# Designing a minibinder against the copper chaperone CopZ

The target is the copper chaperone CopZ from an Armatimonadota bacterium.

Target sequence: MVNRGYLYLYDTLYSFLRRKTMYIRLNAPDIVCNSCANAITNALSKLDGVQRVAVDIATKMVDVHFDEGKVTVQAILQRLDDAGFPATVDS

Starting binder, the first parent: GGSPEDEADFKKYQKAFTKVGKEGIKNDEPKEATKALKKIAKAMMKSKSARARKKGRIVLDTIQAAPPDADDKELKAMIRHNLKVINQ

Co-folded model of the target and the binder:
Amino acid sequence: MVNRGYLYLYDTLYSFLRRKTMYIRLNAPDIVCNSCANAITNALSKLDGVQRVAVDIATKMVDVHFDEGKVTVQAILQRLDDAGFPATVDS
Amino acid sequence: GGSPEDEADFKKYQKAFTKVGKEGIKNDEPKEATKALKKIAKAMMKSKSARARKKGRIVLDTIQAAPPDADDKELKAMIRHNLKVINQ
């Protein structure tokens, strides 16, 4: 089945290429000020694999774009907890 | 940091940080309080107490992340957050 060989290769390449960027939204209820938002951005940006961080103080949300091959959601959550802003995944 | 000496060292910094933070808010002196809190946090980083060093790192990083044009309202909110961190 030649078509199944192409689908396997395409799925393999597509899965590899998609691993470069993922997105999550986190709720960090202790965010209250711009110093908090800046501290979060600084802390997460130091993780190898984190590509973009956006913090919304009013909604207490942190949006993170990251390379799944370099950093895990668990490492991101642990870094936030260590920085004094424990968080949960909001989807 | 579970030794009695380490806990006493942390409690010393906790008490000092708390007093300066609360008085700074009460007396409407958040800029002066922030300067003093920064010094306390730096001293905590040199403590024998691992708990003091951890808490000091957290509050110092947040103080140093404050916008350079932060107004008194922003600084008070930051101080309240750091008081929560120190007392957890």

Every structure and binding outcome here comes from computation rather than experiment.

## Trial 1: T62V and E74V

With T62V and E74V, the binder is predicted to bind far more weakly than the parent. In the parent, T62 on helix 3 rests against target S35, while E74 on helix 4 touches target C33 and hydrogen-bonds to N34 and S35, including their backbone. Valine cannot make those bonds, but the variant has no reliable placement, and either replacement could be responsible.

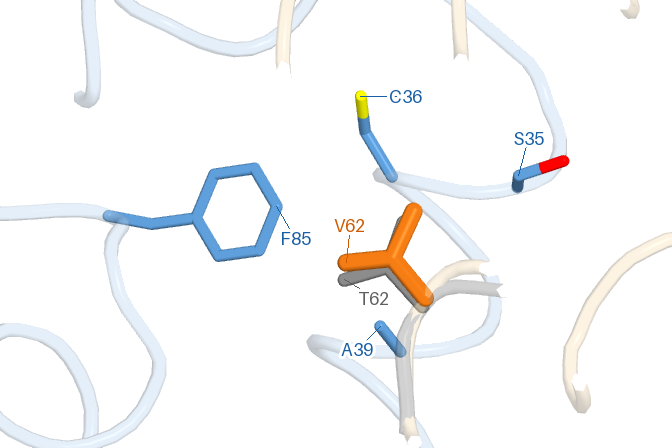
T62V overlaid on the parent's pose near target S35, C36, A39 and F85, with the old side chain gray, the new one orange and target residues blue. Here and below, any dashes link polar atoms that lie close in one sampled model; only those that persist from model to model count as bonds in the text.

## Trial 2: E74W

Relative to the parent, E74W makes a much poorer predicted binder, with no clear binding position. A bulky indole replaces the carboxylate that bonds to target N34 and S35, suggesting that this site needs a compact hydrogen-bond acceptor.

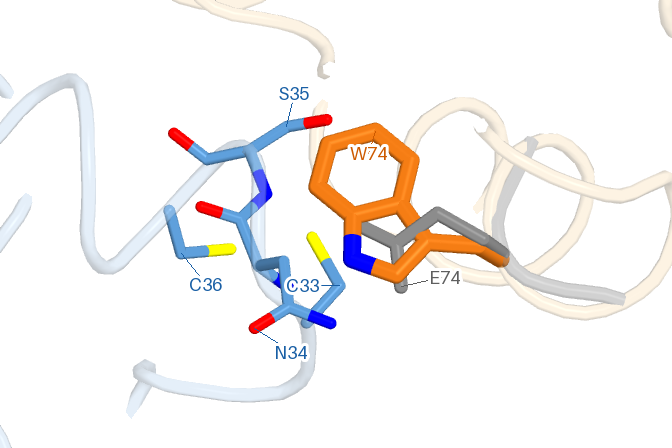
E74W overlaid on the parent's pose beside target C33, N34, S35 and C36.

## Trial 3: A65D and E74R

The model says A65D with E74R greatly weakens the interface. The parent's A65, on helix 3, lies against target N38 and A39, with a backbone hydrogen bond to N38. Aspartate brings charge to that contact, while arginine reverses the charge at binder position 74. Either might explain why the variant cannot be placed reliably.

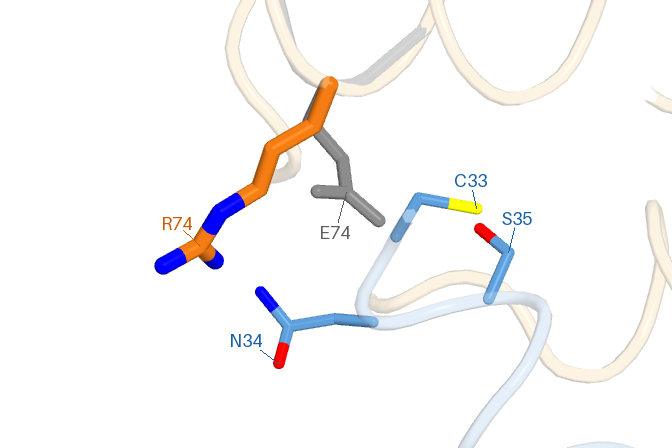
E74R overlaid on the parent's pose beside target C33, N34 and S35.

## Trial 4: A65P and E74D

A65P with E74D is a large predicted regression from the parent, and its docking is uncertain. Proline may distort helix 3 where it meets target N38, and aspartate keeps the charge but shortens the reach toward target N34 and S35. This trial cannot separate the effects.

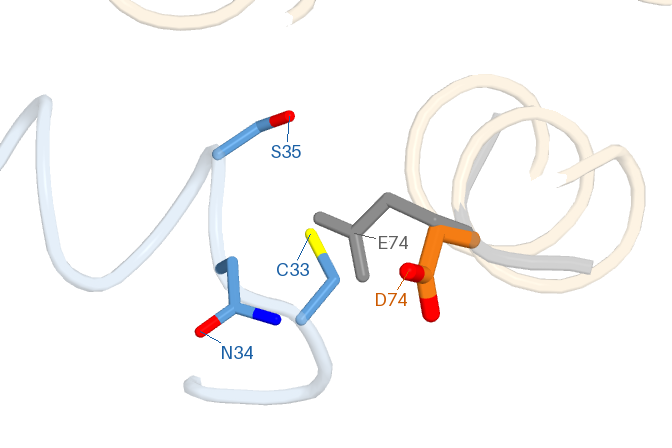
E74D overlaid on the parent's pose beside target C33, N34 and S35.

## Trial 5: I58N and E74L

With I58N and E74L, the binder is expected to bind far more weakly than the parent. Asparagine puts a polar group where I58, on helix 3, leans on target D82 and A83, and leucine removes the carboxylate at binder position 74. Both are plausible costs, though no dependable complex emerges.

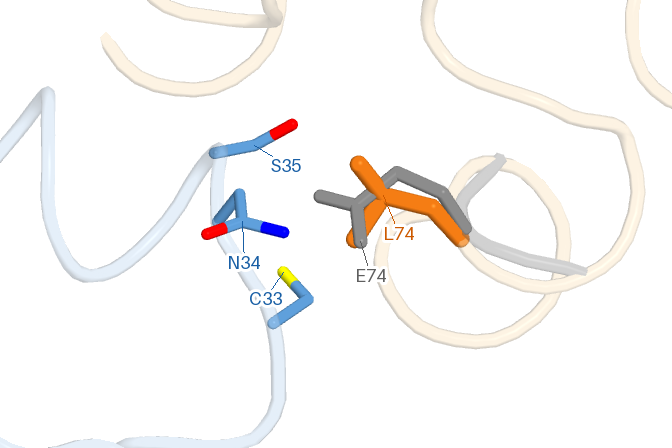
E74L overlaid on the parent's pose beside target C33, N34 and S35.

## Trial 6: K84S

Relative to the parent, K84S makes a poorer predicted binder, whose position on the target is uncertain. The parent's K84, on helix 4, forms a salt bridge with target D30. Serine is short and neutral, so losing that charge pair is the likely cause.

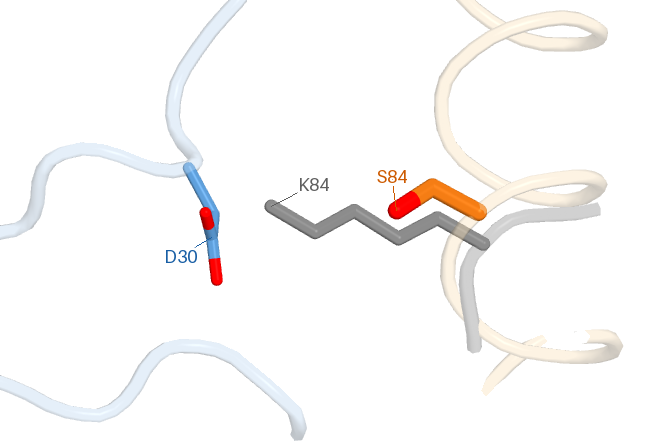
K84S with target D30.

## Trial 7: M78H and K84A

The model says M78H with K84A severely weakens the interface, leaving the binding geometry unresolved. Alanine cannot pair with target D30, and histidine sets a rigid, polar ring where the flexible M78, on helix 4, meets target S35. The drop exceeds that for K84S, hinting that histidine adds a cost.

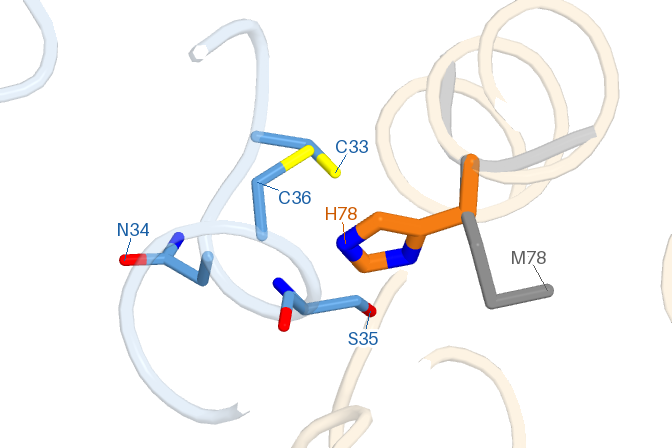
M78H overlaid on the parent's pose near target C33, N34, S35 and C36.

## Trial 8: I58M and A66Y

I58M with A66Y is a steep predicted regression from the parent. Methionine changes the shape offered to target D82 and A83, while tyrosine adds bulk at a binder loop position that only grazes target S35. Without a trustworthy complex, the cause stays open.

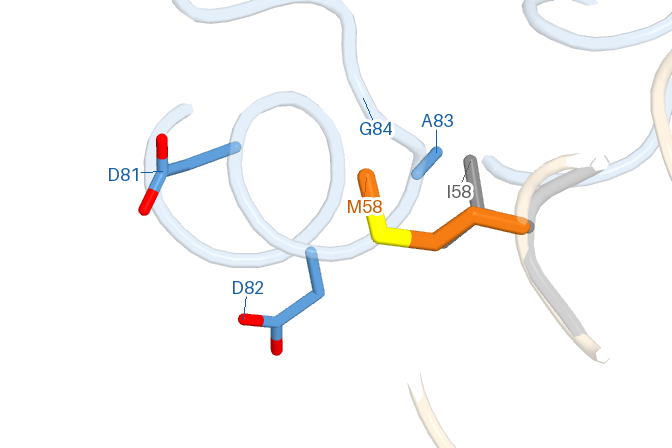
I58M overlaid on the parent's pose near target D81, D82, A83 and G84.

## Trial 9: E74Q and A77I

With E74Q and A77I, the binder is predicted to bind much more weakly than the parent and has no settled placement. Glutamine can still hydrogen-bond but lacks glutamate's charge. Isoleucine may crowd the spot where A77, on helix 4, brushes target V32 and C33. Neither effect is isolated.

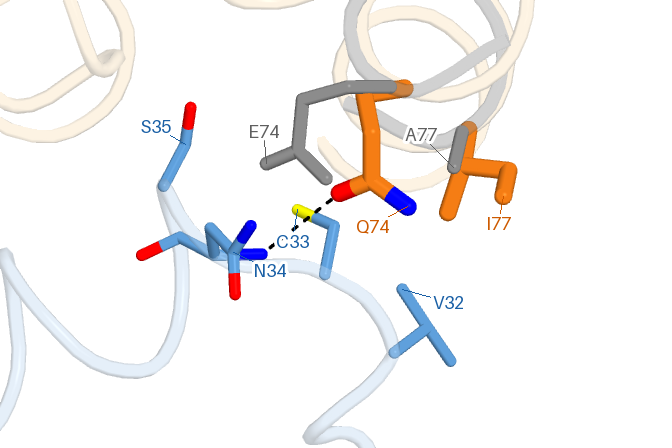
E74Q and A77I with target V32, C33, N34 and S35.

## Trial 10: T62I

Relative to the parent, T62I makes a far better predicted binder. Isoleucine keeps threonine's contact with target S35 and also reaches target F85. Elsewhere, binder H81 on helix 4 gains contact with target D30 and a hydrogen bond to its backbone. A larger, nonpolar side chain probably suits the aromatic ring of F85 better than threonine does. This variant becomes the parent.

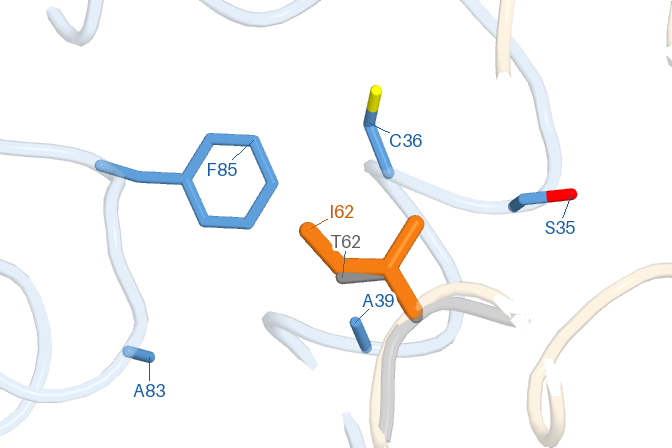
T62I with target S35, C36, A39, A83 and F85.

## Trial 11: G2S and K22E

The model says G2S with K22E leaves the interface about as strong as the parent's. Binder positions 2, in a loop, and 22, on helix 1, make no lasting target contact before or after, which probably explains why even a charge reversal is tolerated. Neither replacement is kept.

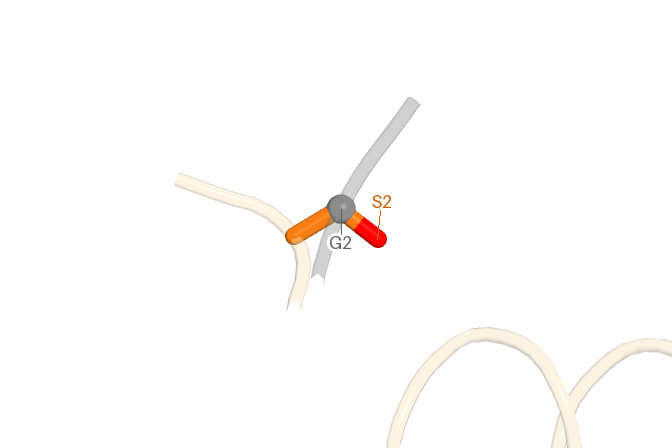
G2S, with no target residue near enough to draw.

## Trial 12: L60F

L60F brings essentially no predicted change from the parent and is not kept. Although this position is on the binder's helix 3, neither leucine nor phenylalanine steadily touches the target, so the ring apparently has nothing there to engage.

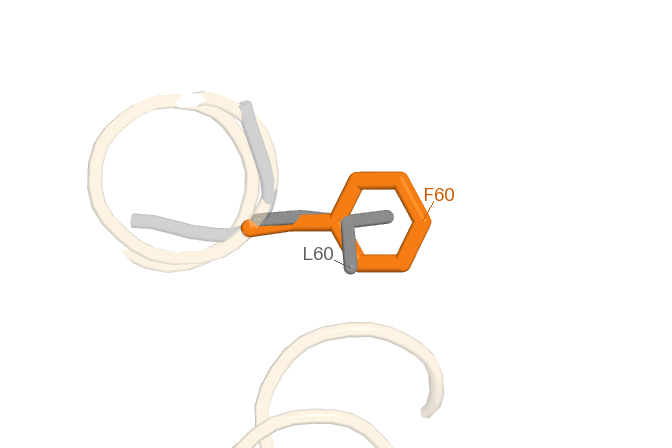
L60F, with no target residue near enough to draw.

## Trial 13: P4S and E74D

With P4S and E74D, the binder is predicted to bind more strongly than the parent. Binder position 4, on helix 1, has no steady target contact in either form. In this parent, E74 engages only target N34; aspartate keeps the hydrogen bonding to that residue and its backbone and adds contact with target C33.

Binder A77 now meets target V32, and binder M78 meets target C33, so the shorter acid may draw this part of helix 4 closer. In exchange, binder I58 loses target G84, and binder H81 loses target C36 and the bond to the D30 backbone. Both replacements enter the new parent. E74D also appears in trial 4, which suggests that the loss there reflects A65P or the absence of I62.

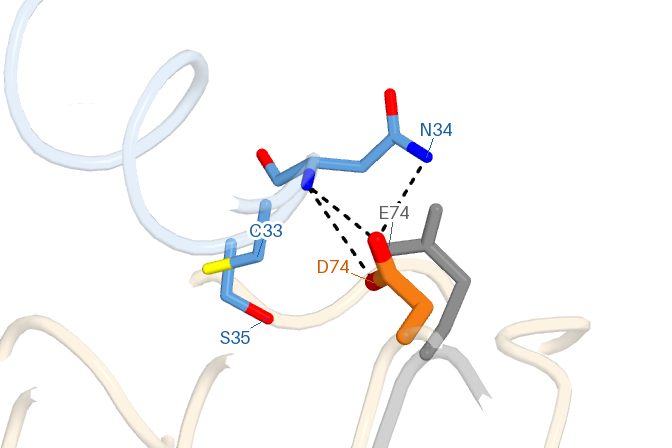
E74D with target C33, N34 and S35.

## Trial 14: F17Y and D74E

Relative to the parent, F17Y with D74E makes a roughly equivalent predicted binder. Binder position 17, on helix 1, stays out of steady contact. Glutamate holds target N34 but gives up C33, and binder A77 and M78 lose target V32 and C33, respectively. Possibly in compensation, binder I58 regains target G84, while binder H81 touches target V32 and bonds to the D30 backbone again. The parent stays.

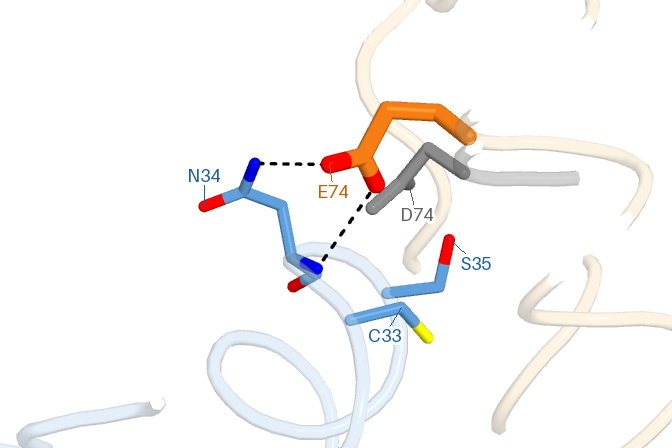
D74E with target C33, N34 and S35.

## Trial 15: D74E

The model says D74E alone weakens the interface, so the parent keeps D74. Contacts shift as in trial 14, except that binder M78 retains target C33. Because S4 is still present, this points to aspartate as the source of the gain in trial 13. The preference is tentative, since the contacts do not explain why the same reversal is neutral alongside F17Y.

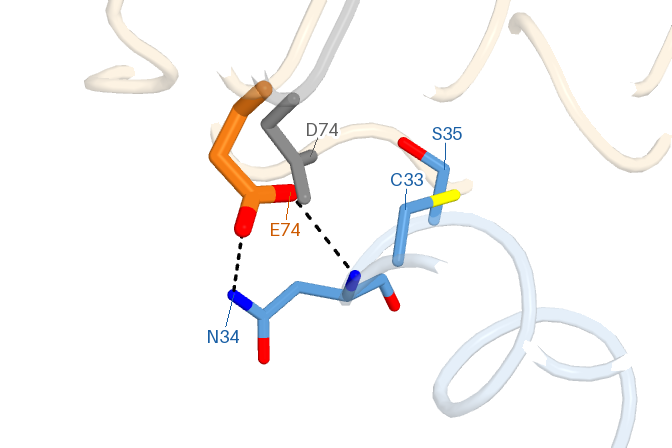
D74E beside target C33, N34 and S35.

## Trial 16: A65L and H81Y

A65L with H81Y is a large predicted regression from the parent, with no convincing docked arrangement. The parent's H81 lies against target D30 and F85 and hydrogen-bonds to the G84 backbone. Tyrosine may be too long to preserve that fit, and leucine may crowd target N38 and A39. Neither is tested alone.

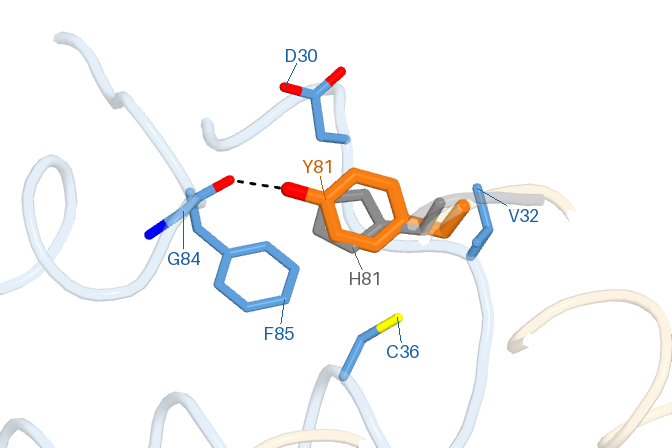
H81Y with target D30, V32, C36, G84 and F85.

## Trial 17: A65M and D74L

With A65M and D74L, the binder is expected to bind far more weakly than the parent and cannot be positioned reliably. Methionine adds bulk against target N38 and A39, and leucine cannot reproduce aspartate's hydrogen bonds to target N34. Either could account for the loss.

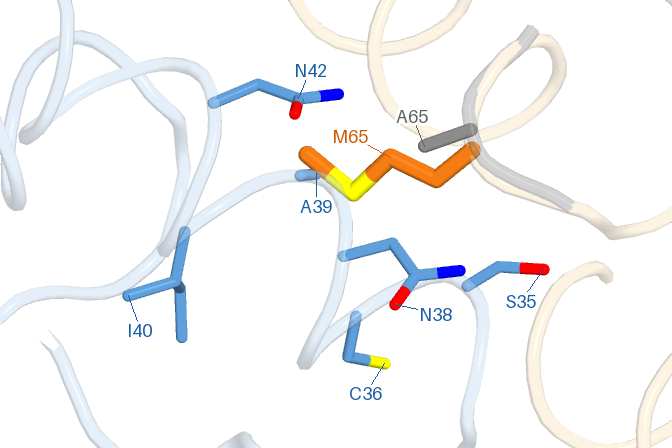
A65M overlaid on the parent's pose near target S35, N38, A39 and N42.

## The final design and what CopZ wants

The best design comes from trial 13. It carries P4S, T62I and E74D, has a confidently modelled interface and is predicted to bind far better than the start.

Final sequence: GGSSEDEADFKKYQKAFTKVGKEGIKNDEPKEATKALKKIAKAMMKSKSARARKKGRIVLDIIQAAPPDADDKDLKAMIRHNLKVINQ

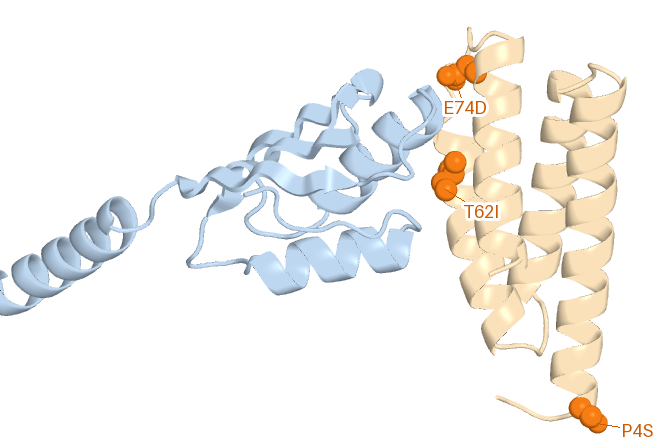
The final complex, with the target pale blue, the binder pale orange and the side chains changed by P4S, T62I and E74D as orange spheres.

The predictions favor an interface carried by binder helices 3 and 4. The clearest gain is a nonpolar isoleucine at binder position 62, against target S35 and F85. They also favor an acid at binder position 74, probably aspartate, to hydrogen-bond with target N34, and a lysine at 84 to pair with target D30.

Supporting contacts come from binder I58 against target D82 and A83, the small A65 against target N38 and A39, and the loop residue P67 against target N34. Binder A77 and M78 cover target V32, C33 and S35, and binder H81 sits by target D30, G84 and F85. Keeping these is the cautious choice, though P67 is never varied and the others change only in pairs.

The predictions disfavor removing the charge at binder position 74 or 84 and, less certainly, replacing the alanines at 65 and 77 with larger residues. Replacements away from the interface show no clear benefit.